The starting design is a 118-residue nanobody with no well-defined place on its target, an IPExxxVDY family protein from Bacteroidota (the sequence may be one domain of it). All structures and outcomes here come from structure prediction, and no binding has been measured. Residues are numbered sequentially along each chain, not by an antibody scheme, and every change is made in the nanobody.

Target: MHETTAMARKKLISEPLSYPDLGIIGISSQLKDYRLAYHINLTAALSLTRLDDLPVYQEKEGTLPEFPLFAYYECNRRLHFYLIGNSNHTAKLVPAYRQADYFLLTKGPFDPEHLDSLLRTIRKIEGVQLAFNVEGAKVKNLEGIMTDLELHLVGKGV

Starting design: QVQLQESGGGLVQAGGSLRLSCAASAADISGYYFGWYRQAPGKERAAAAAADSDGDTWAADSVKGRFTISRDNAKNTVYLQMNSLKPEDTAVYYCAAYPEDDPIEIYWGQGTQVTVSS

This is the structural model for those sequences.
Amino acid sequence: MHETTAMARKKLISEPLSYPDLGIIGISSQLKDYRLAYHINLTAALSLTRLDDLPVYQEKEGTLPEFPLFAYYECNRRLHFYLIGNSNHTAKLVPAYRQADYFLLTKGPFDPEHLDSLLRTIRKIEGVQLAFNVEGAKVKNLEGIMTDLELHLVGKGV
Amino acid sequence: QVQLQESGGGLVQAGGSLRLSCAASAADISGYYFGWYRQAPGKERAAAAAADSDGDTWAADSVKGRFTISRDNAKNTVYLQMNSLKPEDTAVYYCAAYPEDDPIEIYWGQGTQVTVSS
Repeated sequence: MHETTAMARKKLISEPLSYPDLGIIGISSQLKDYRLAYHINLTAALSLTRLDDLPVYQEKEGTLPEFPLFAYYECNRRLHFYLIGNSNHTAKLVPAYRQADYFLLTKGPFDPEHLDSLLRTIRKIEGVQLAFNVEGAKVKNLEGIMTDLELHLVGKGV
Repeated sequence: QVQLQESGGGLVQAGGSLRLSCAASAADISGYYFGWYRQAPGKERAAAAAADSDGDTWAADSVKGRFTISRDNAKNTVYLQMNSLKPEDTAVYYCAAYPEDDPIEIYWGQGTQVTVSS
């Protein structure tokens, strides 16, 4: 009873940017997007598949740049995976993370052991210089990015 | 910021050994992920070995069994022991570090040259 009530109170005062089911891995790599997706698929046993580039509204610039997007849904774990490029020719998805060339997002039932294993697997890919966890609260415009992603994926089953 | 200074590079014959050091200053590094990276001429910088803040270590397949990363938190220093060196190990070696709970900024050293002659 007391633990449930305390959790409910914390939920009521939580910031709207809390995404407990979302994992974010920043990746520094000079690999082209399809090469990185291939190596992630091989080493992490995923099947990331390229979709149309993701348009994300950038309010400050008044622009709608598009970013590379790969997706995979693993039905056994009910876990969505999205590999998104941090750059196109003219814009950054998340400018504060200048060292990240890509983000790998996981969305679904939280399993910290699996997420840690995924991070360690990505760190071992020869063409990956750095891989690190990103706290969602530190991603400016995370709500906007996730909203645009969800809209982009309507009817695609991923 | 954290400032990183590599040392211990140089010229060595194939089959030899070197120990690289990366001294950190301006912050306690006990909560940091550390990595040794190398860049040969005309190639991309690649991870050679790394240690997380929990003490788990990793080495790339190309150096596994020959390179060992270690850390001495009391000295705020990370080491790379390189044994059985080969000419293909010739590169500029960099250390890099970031706090695992706040990876906005990645700190890099300036690099140290390792040259392995046949």

Each trial is compared with the reference, the best design so far, which is initially the starting design.

Trial 1 makes W58->R in CDR2 and I104->R in CDR3, and the variant underperforms in silico. Two hydrophobic side chains give way to long, positively charged ones. Neither design settles onto the target, so there are no dependable contacts to explain the difference.

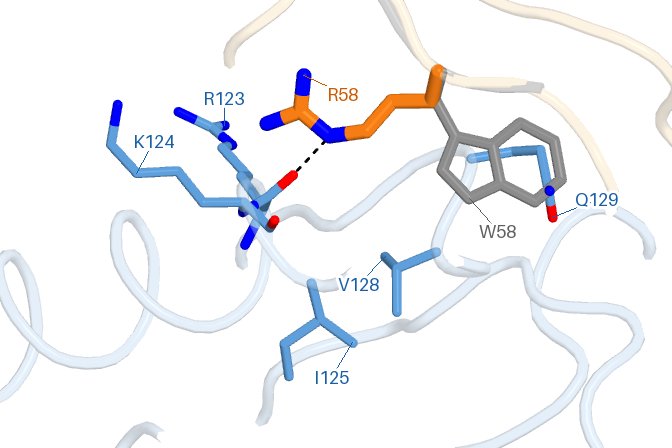
W58->R with the old binder laid onto the new pose, showing the old side chain in gray, the new one in orange, and target R123, K124, I125, V128 and Q129 in blue. The close-ups each come from a single predicted structure, whose polar contacts are dashed; the text counts only contacts that most of the models share.

Trial 2 combines Y98->L and I104->R, both in CDR3, and outperforms the reference in silico. A defined interface appears. Binder L98 rests against target L130 and F132, a natural match of nonpolar side chains, while binder R104 lies along target A96 and Y97. Arginine has a hydrocarbon stem and a flat tip, so it can pack as well as pair with charges. R104 was also present in trial 1, so it does not guarantee a pose. Both changes carry forward.

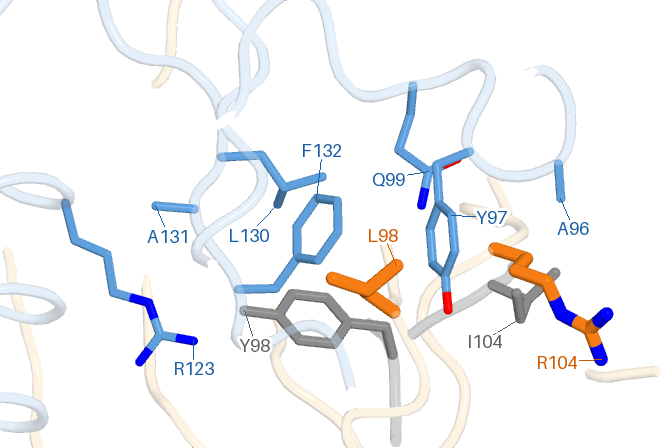
Y98->L and I104->R with target A96, Y97, Q99, R123, L130, A131 and F132.

Trial 3 pairs Y33->E in CDR1 with L98->V, and the result underperforms badly in silico. In the reference, binder Y33 leans on target R123 and L130, and binder L98 covers target L130 and F132. Glutamate puts a charge beside a nonpolar patch, and valine has less reach than leucine. Either could explain why the pose dissolves.

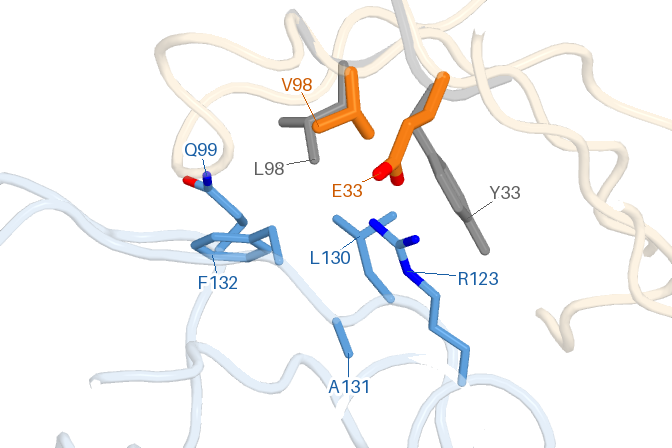
Y33->E and L98->V, with the variant laid onto the earlier pose beside target Q99, R123, L130, A131 and F132.

In trial 4, R104->Y alone underperforms by a wide margin in silico. The arginine lay against target A96 and Y97, and with tyrosine the nanobody has no reliable placement. An aromatic ring might seem a good partner for target Y97, but the site appears to prefer arginine's flexibility, its charge, or both.

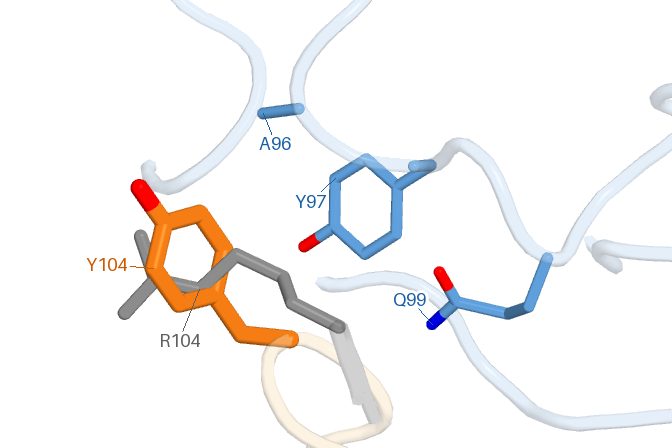
R104->Y with target A96, Y97 and Q99.

Trial 5 changes two CDR2 residues, D52->Y and D54->Q, and this design outperforms the reference in silico. Binder D52 formed a salt bridge with target R120. The tyrosine gives that up, lying against target R123 and hydrogen bonding to the backbone of target A131. Binder D54 only grazed target R120, and Q54 has no consistent partner at this stage.

The surrounding interface shifts too. Binder Y33 and W58 stop packing against target R123, but Y33 gains a hydrogen bond to the backbone of target Q129. Framework A47 meets that same glutamine, and binder I106 meets target Q99. The contacts suggest that the tyrosine helps seat the nanobody along the target's strand, though the two changes are not separated. Both are kept.

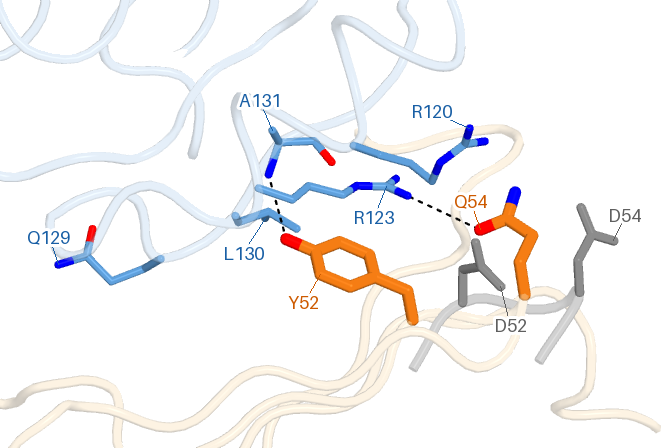
D52->Y and D54->Q with target R120, R123, Q129, L130 and A131.

With Y33->F and L98->Y, trial 6 underperforms heavily in silico. Both original residues touched target L130, and binder Y33 also bonded to the backbone of target Q129. Phenylalanine lacks the hydroxyl that could make such a bond, while tyrosine at 98 restores the bulkier starting residue. The pose is lost, perhaps through the missing bond, crowding, or both.

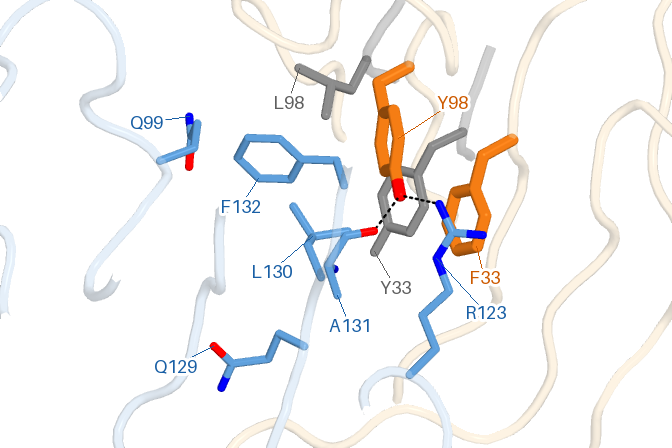
L98->Y and Y33->F with target Q99, R123, Q129, L130, A131 and F132.

Trial 7 places two leucines in CDR3, D101->L and P103->L, and greatly underperforms in silico. Binder D101 made a hydrogen bond involving backbone with target K138. Binder P103 nestled against target Y97 and F132, with another backbone hydrogen bond to target Q99. The variant has no settled position. Proline restricts a loop's shape and sits well against aromatic rings, so its loss is a plausible cause, although the aspartate may matter too.

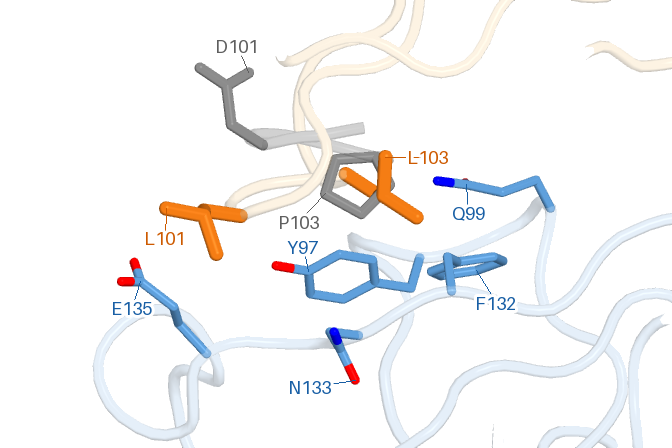
P103->L and D101->L with target Y97, Q99, F132, N133 and E135.

Trial 8 introduces R104->F and I106->G, and in silico the pair underperforms severely. Besides touching target A96 and Y97, binder R104 shared a main-chain hydrogen bond with target R98, and binder I106 rested on target Q99. No clear pose remains. Phenylalanine could make the same main-chain bond, but only if the loop stays in place. Glycine removes a packing side chain and probably loosens that loop.

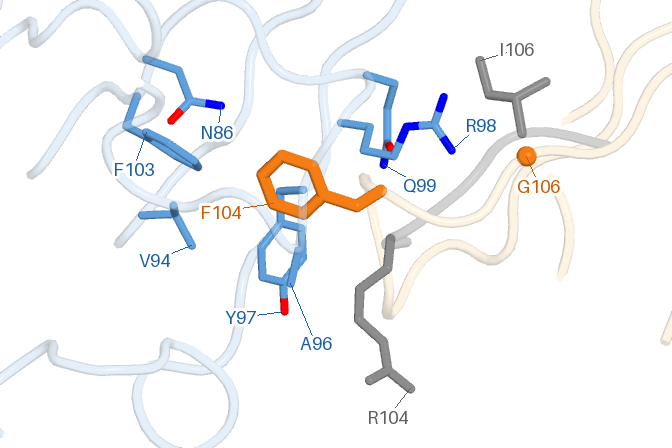
R104->F and I106->G, with the variant laid onto the earlier pose beside target N86, V94, A96, Y97, R98, Q99 and F103.

For trial 9 the changes are D56->N in CDR2 and R104->D, giving a design that underperforms markedly in silico. Binder D56 lay at the fringe of target R120 and R123, where asparagine removes a complementary charge. Aspartate at 104 reverses the charge and is probably too short to cover target A96 and Y97. The nanobody loses its placement, and the blame cannot be divided.

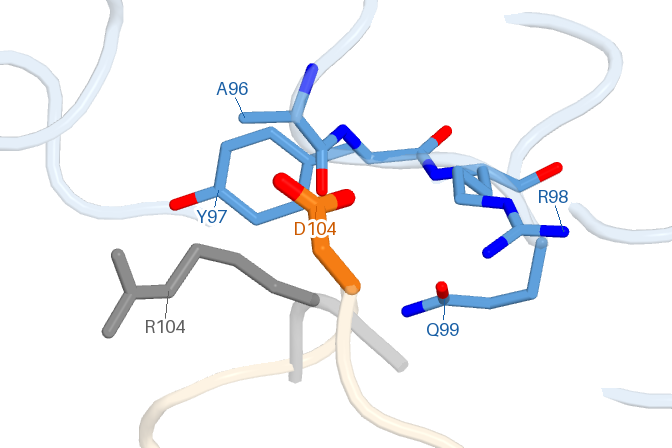
R104->D, with the variant laid onto the earlier pose beside target A96, Y97, R98 and Q99.

Trial 10, with D102->R and I106->L, also falls far short, underperforming the reference in silico. Binder D102 only brushed target K138, but an arginine there would bring two positive charges together. Leucine keeps the size of isoleucine with different branching, which may alter its fit against target Q99. The prediction no longer settles on an interface, and neither change is isolated.

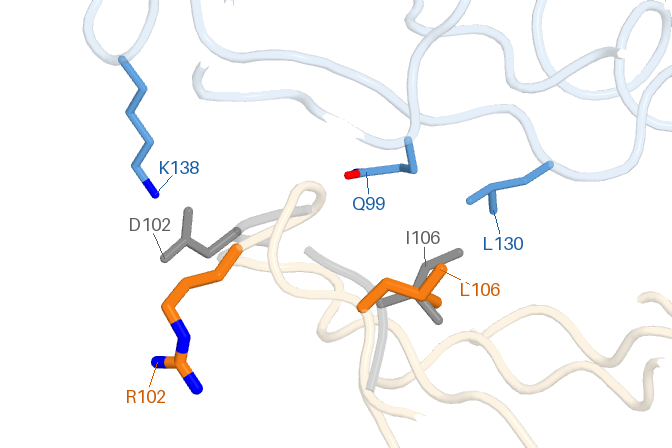
I106->L and D102->R, with the variant laid onto the earlier pose beside target Q99, L130 and K138.

Trial 11 makes W58->R on its own, and it outperforms the reference in silico. The tryptophan merely skimmed target R123, I125, E126 and V128. Arginine hydrogen bonds to the backbone of target R123 and I125, lies against target K124 and forms a salt bridge with target E126. This is where a target helix runs into a loop, and such places often expose carbonyl oxygens that suit a positive hydrogen bond donor. The gain comes despite a lost salt bridge between binder E105 and target R98.

The same change was part of the unsuccessful pair in trial 1, which suggests that its value depends on the rest of the interface being in place. R58 joins the reference.

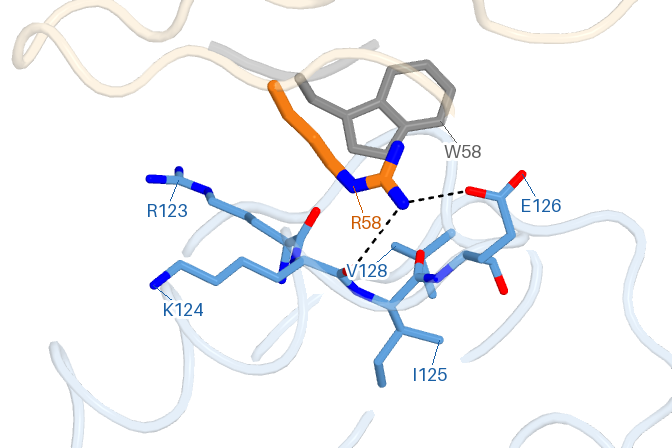
W58->R with target R123, K124, I125, E126 and V128.

Trial 12 brings P99->D and E105->W into CDR3, and the new design outperforms its predecessor in silico. Binder position 99 has no lasting contact with the target before or after, and position 105 only grazes target Q99 with either side chain. The contacts do not explain the gain, though an effect on the loop's shape is possible. Both changes carry forward.

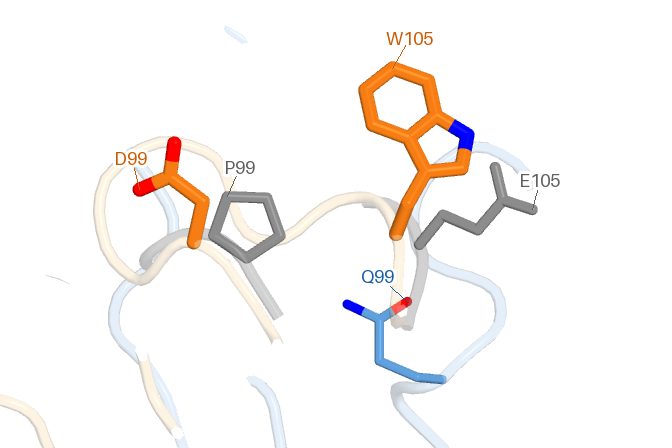
E105->W and P99->D with target Q99.

Trial 13 joins A50->T in CDR2 with R104->Y and underperforms substantially in silico. This time a pose survives, which offers a view of what changes. Threonine, like alanine, makes only glancing contact with target Q129. Binder Y104 still reaches target A96 but not Y97, and the neighboring binder P103 loses target Y97 as well. Together with trial 4, this suggests that arginine helps hold this part of CDR3 against the target's tyrosine.

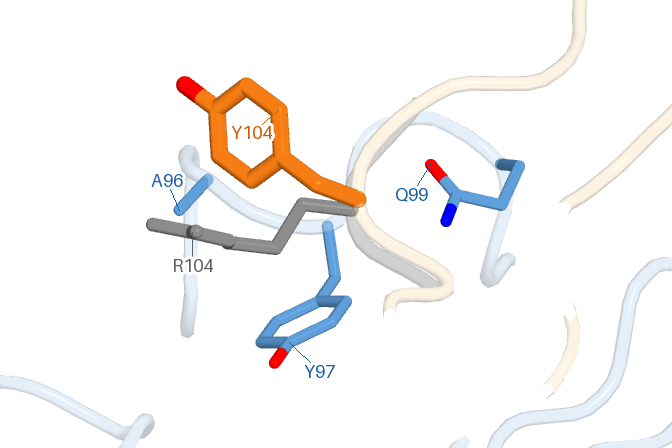
R104->Y with target A96, Y97 and Q99.

In trial 14, the single CDR3 change E100->R underperforms sharply in silico. The glutamate formed a salt bridge with target R123, and without it the nanobody has no dependable pose. The likely reason is that attraction has become repulsion, although the trial cannot separate losing the acid from adding the base.

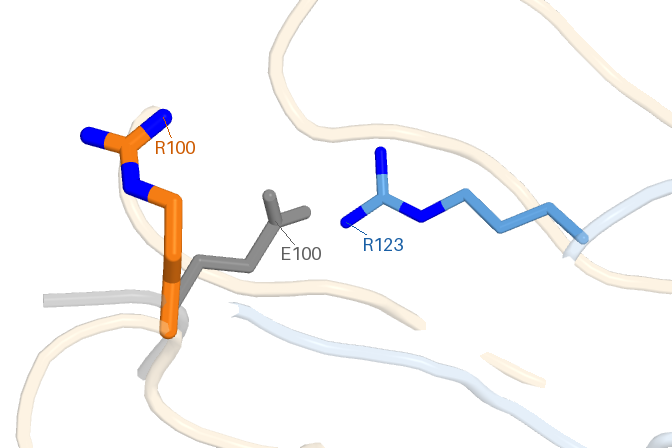
E100->R, with the variant laid onto the earlier pose beside target R123.

Trial 15 tests Y52->V, which underperforms the reference in silico by a large amount. The tyrosine spanned target R123 and L130 and hydrogen bonded to the backbone of target A131. Valine is short and has no hydroxyl, and the defined interface disappears. Since aspartate supported a pose earlier, tyrosine is not the only workable residue, but a small nonpolar side chain seems to offer too little here.

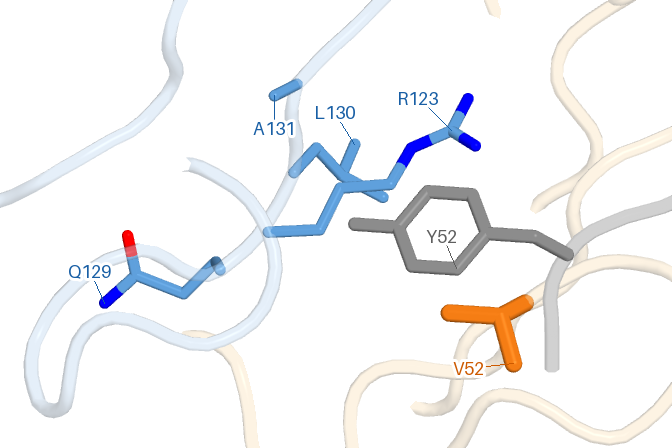
Y52->V with target R123, Q129, L130 and A131.

Trial 16 couples A50->G with L98->Y, and the variant underperforms steeply in silico. Binder A50 was only lightly in touch with target Q129, while binder L98 by now rests against target Q99. The pose is again lost. Every design with tyrosine at 98 has lacked a clear placement, which hints at a poor fit for the ring, but the added flexibility of glycine could also contribute.

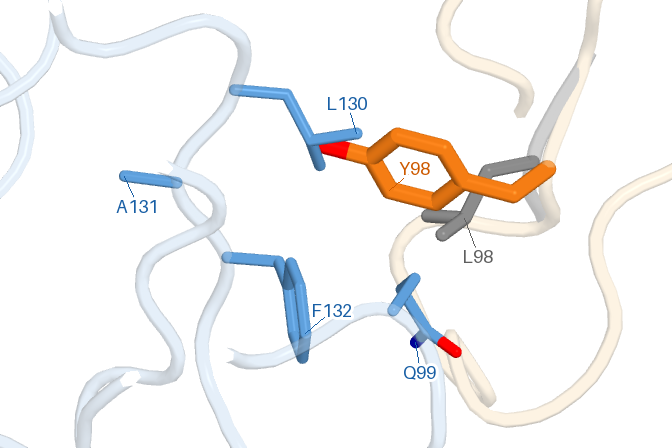
L98->Y, with the variant laid onto the earlier pose beside target Q99, L130, A131 and F132.

Trial 17 makes I106->S, and it underperforms in silico, though less drastically. Serine stays against target Q99 and even adds a hydrogen bond to it, while binder R58 loses its packing against target K124. An exposed hydrogen bond competes with water, so it may not repay the loss of isoleucine's larger nonpolar surface.

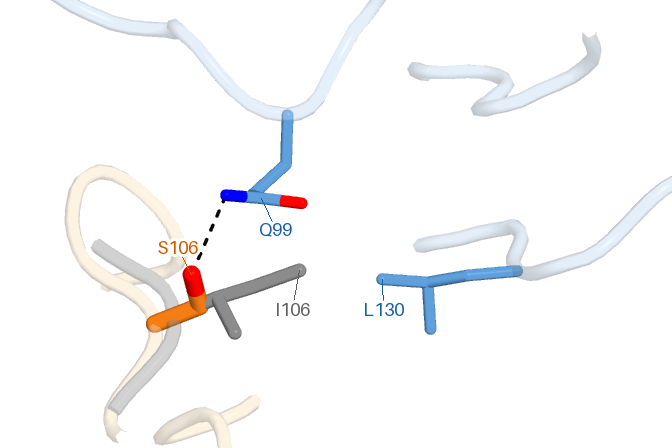
I106->S with target Q99 and L130.

The best design overall is the one from trial 12, carrying D52->Y, D54->Q, W58->R, Y98->L, P99->D, I104->R and E105->W. It far outperforms the starting design in silico, and its interface is predicted with confidence.

Final design: QVQLQESGGGLVQAGGSLRLSCAASAADISGYYFGWYRQAPGKERAAAAAAYSQGDTRAADSVKGRFTISRDNAKNTVYLQMNSLKPEDTAVYYCAALDEDDPRWIYWGQGTQVTVSS

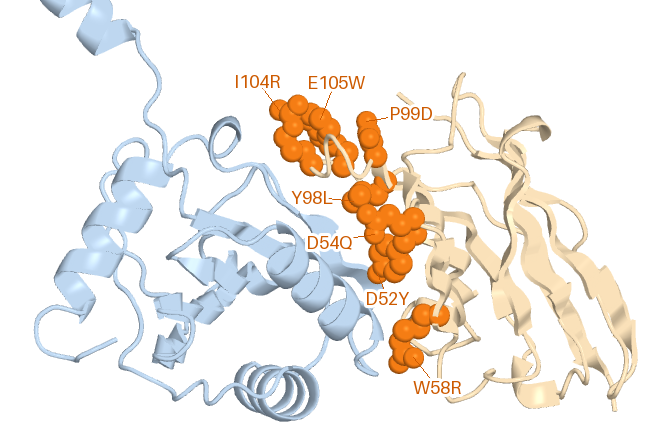
The whole final complex, with the target in pale blue, the binder in pale orange and the side chains that differ from the start as orange spheres.

The predictions favor a binder that covers the target's strand around Q129 to F132 and grips the regions on either side. On the strand, binder Y33 and Y52 meet target L130, with Y52 also bonding to the backbone of target A131, and framework Y37 and A47 meet target Q129. At the target's A96 to Q99 loop, the predictions favor arginine at binder position 104, supported by proline at 103, leucine at 98 and isoleucine at 106.

Along the target's helix, they favor complementary polar groups: binder E100 pairs with target R123, binder D56 and Q54 engage target R120, and binder R58 reaches target K124 and E126. Framework D61 also contacts target E126, although it brings a like charge close by, and binder D101 hydrogen bonds to target K138.

The clearest things to avoid, each tested alone, are tyrosine at binder position 104, arginine at 100, valine at 52 and, less severely, serine at 106. The paired trials also argue for caution in replacing binder Y33, L98 or P103, but those preferences are less certain because another change always came with them.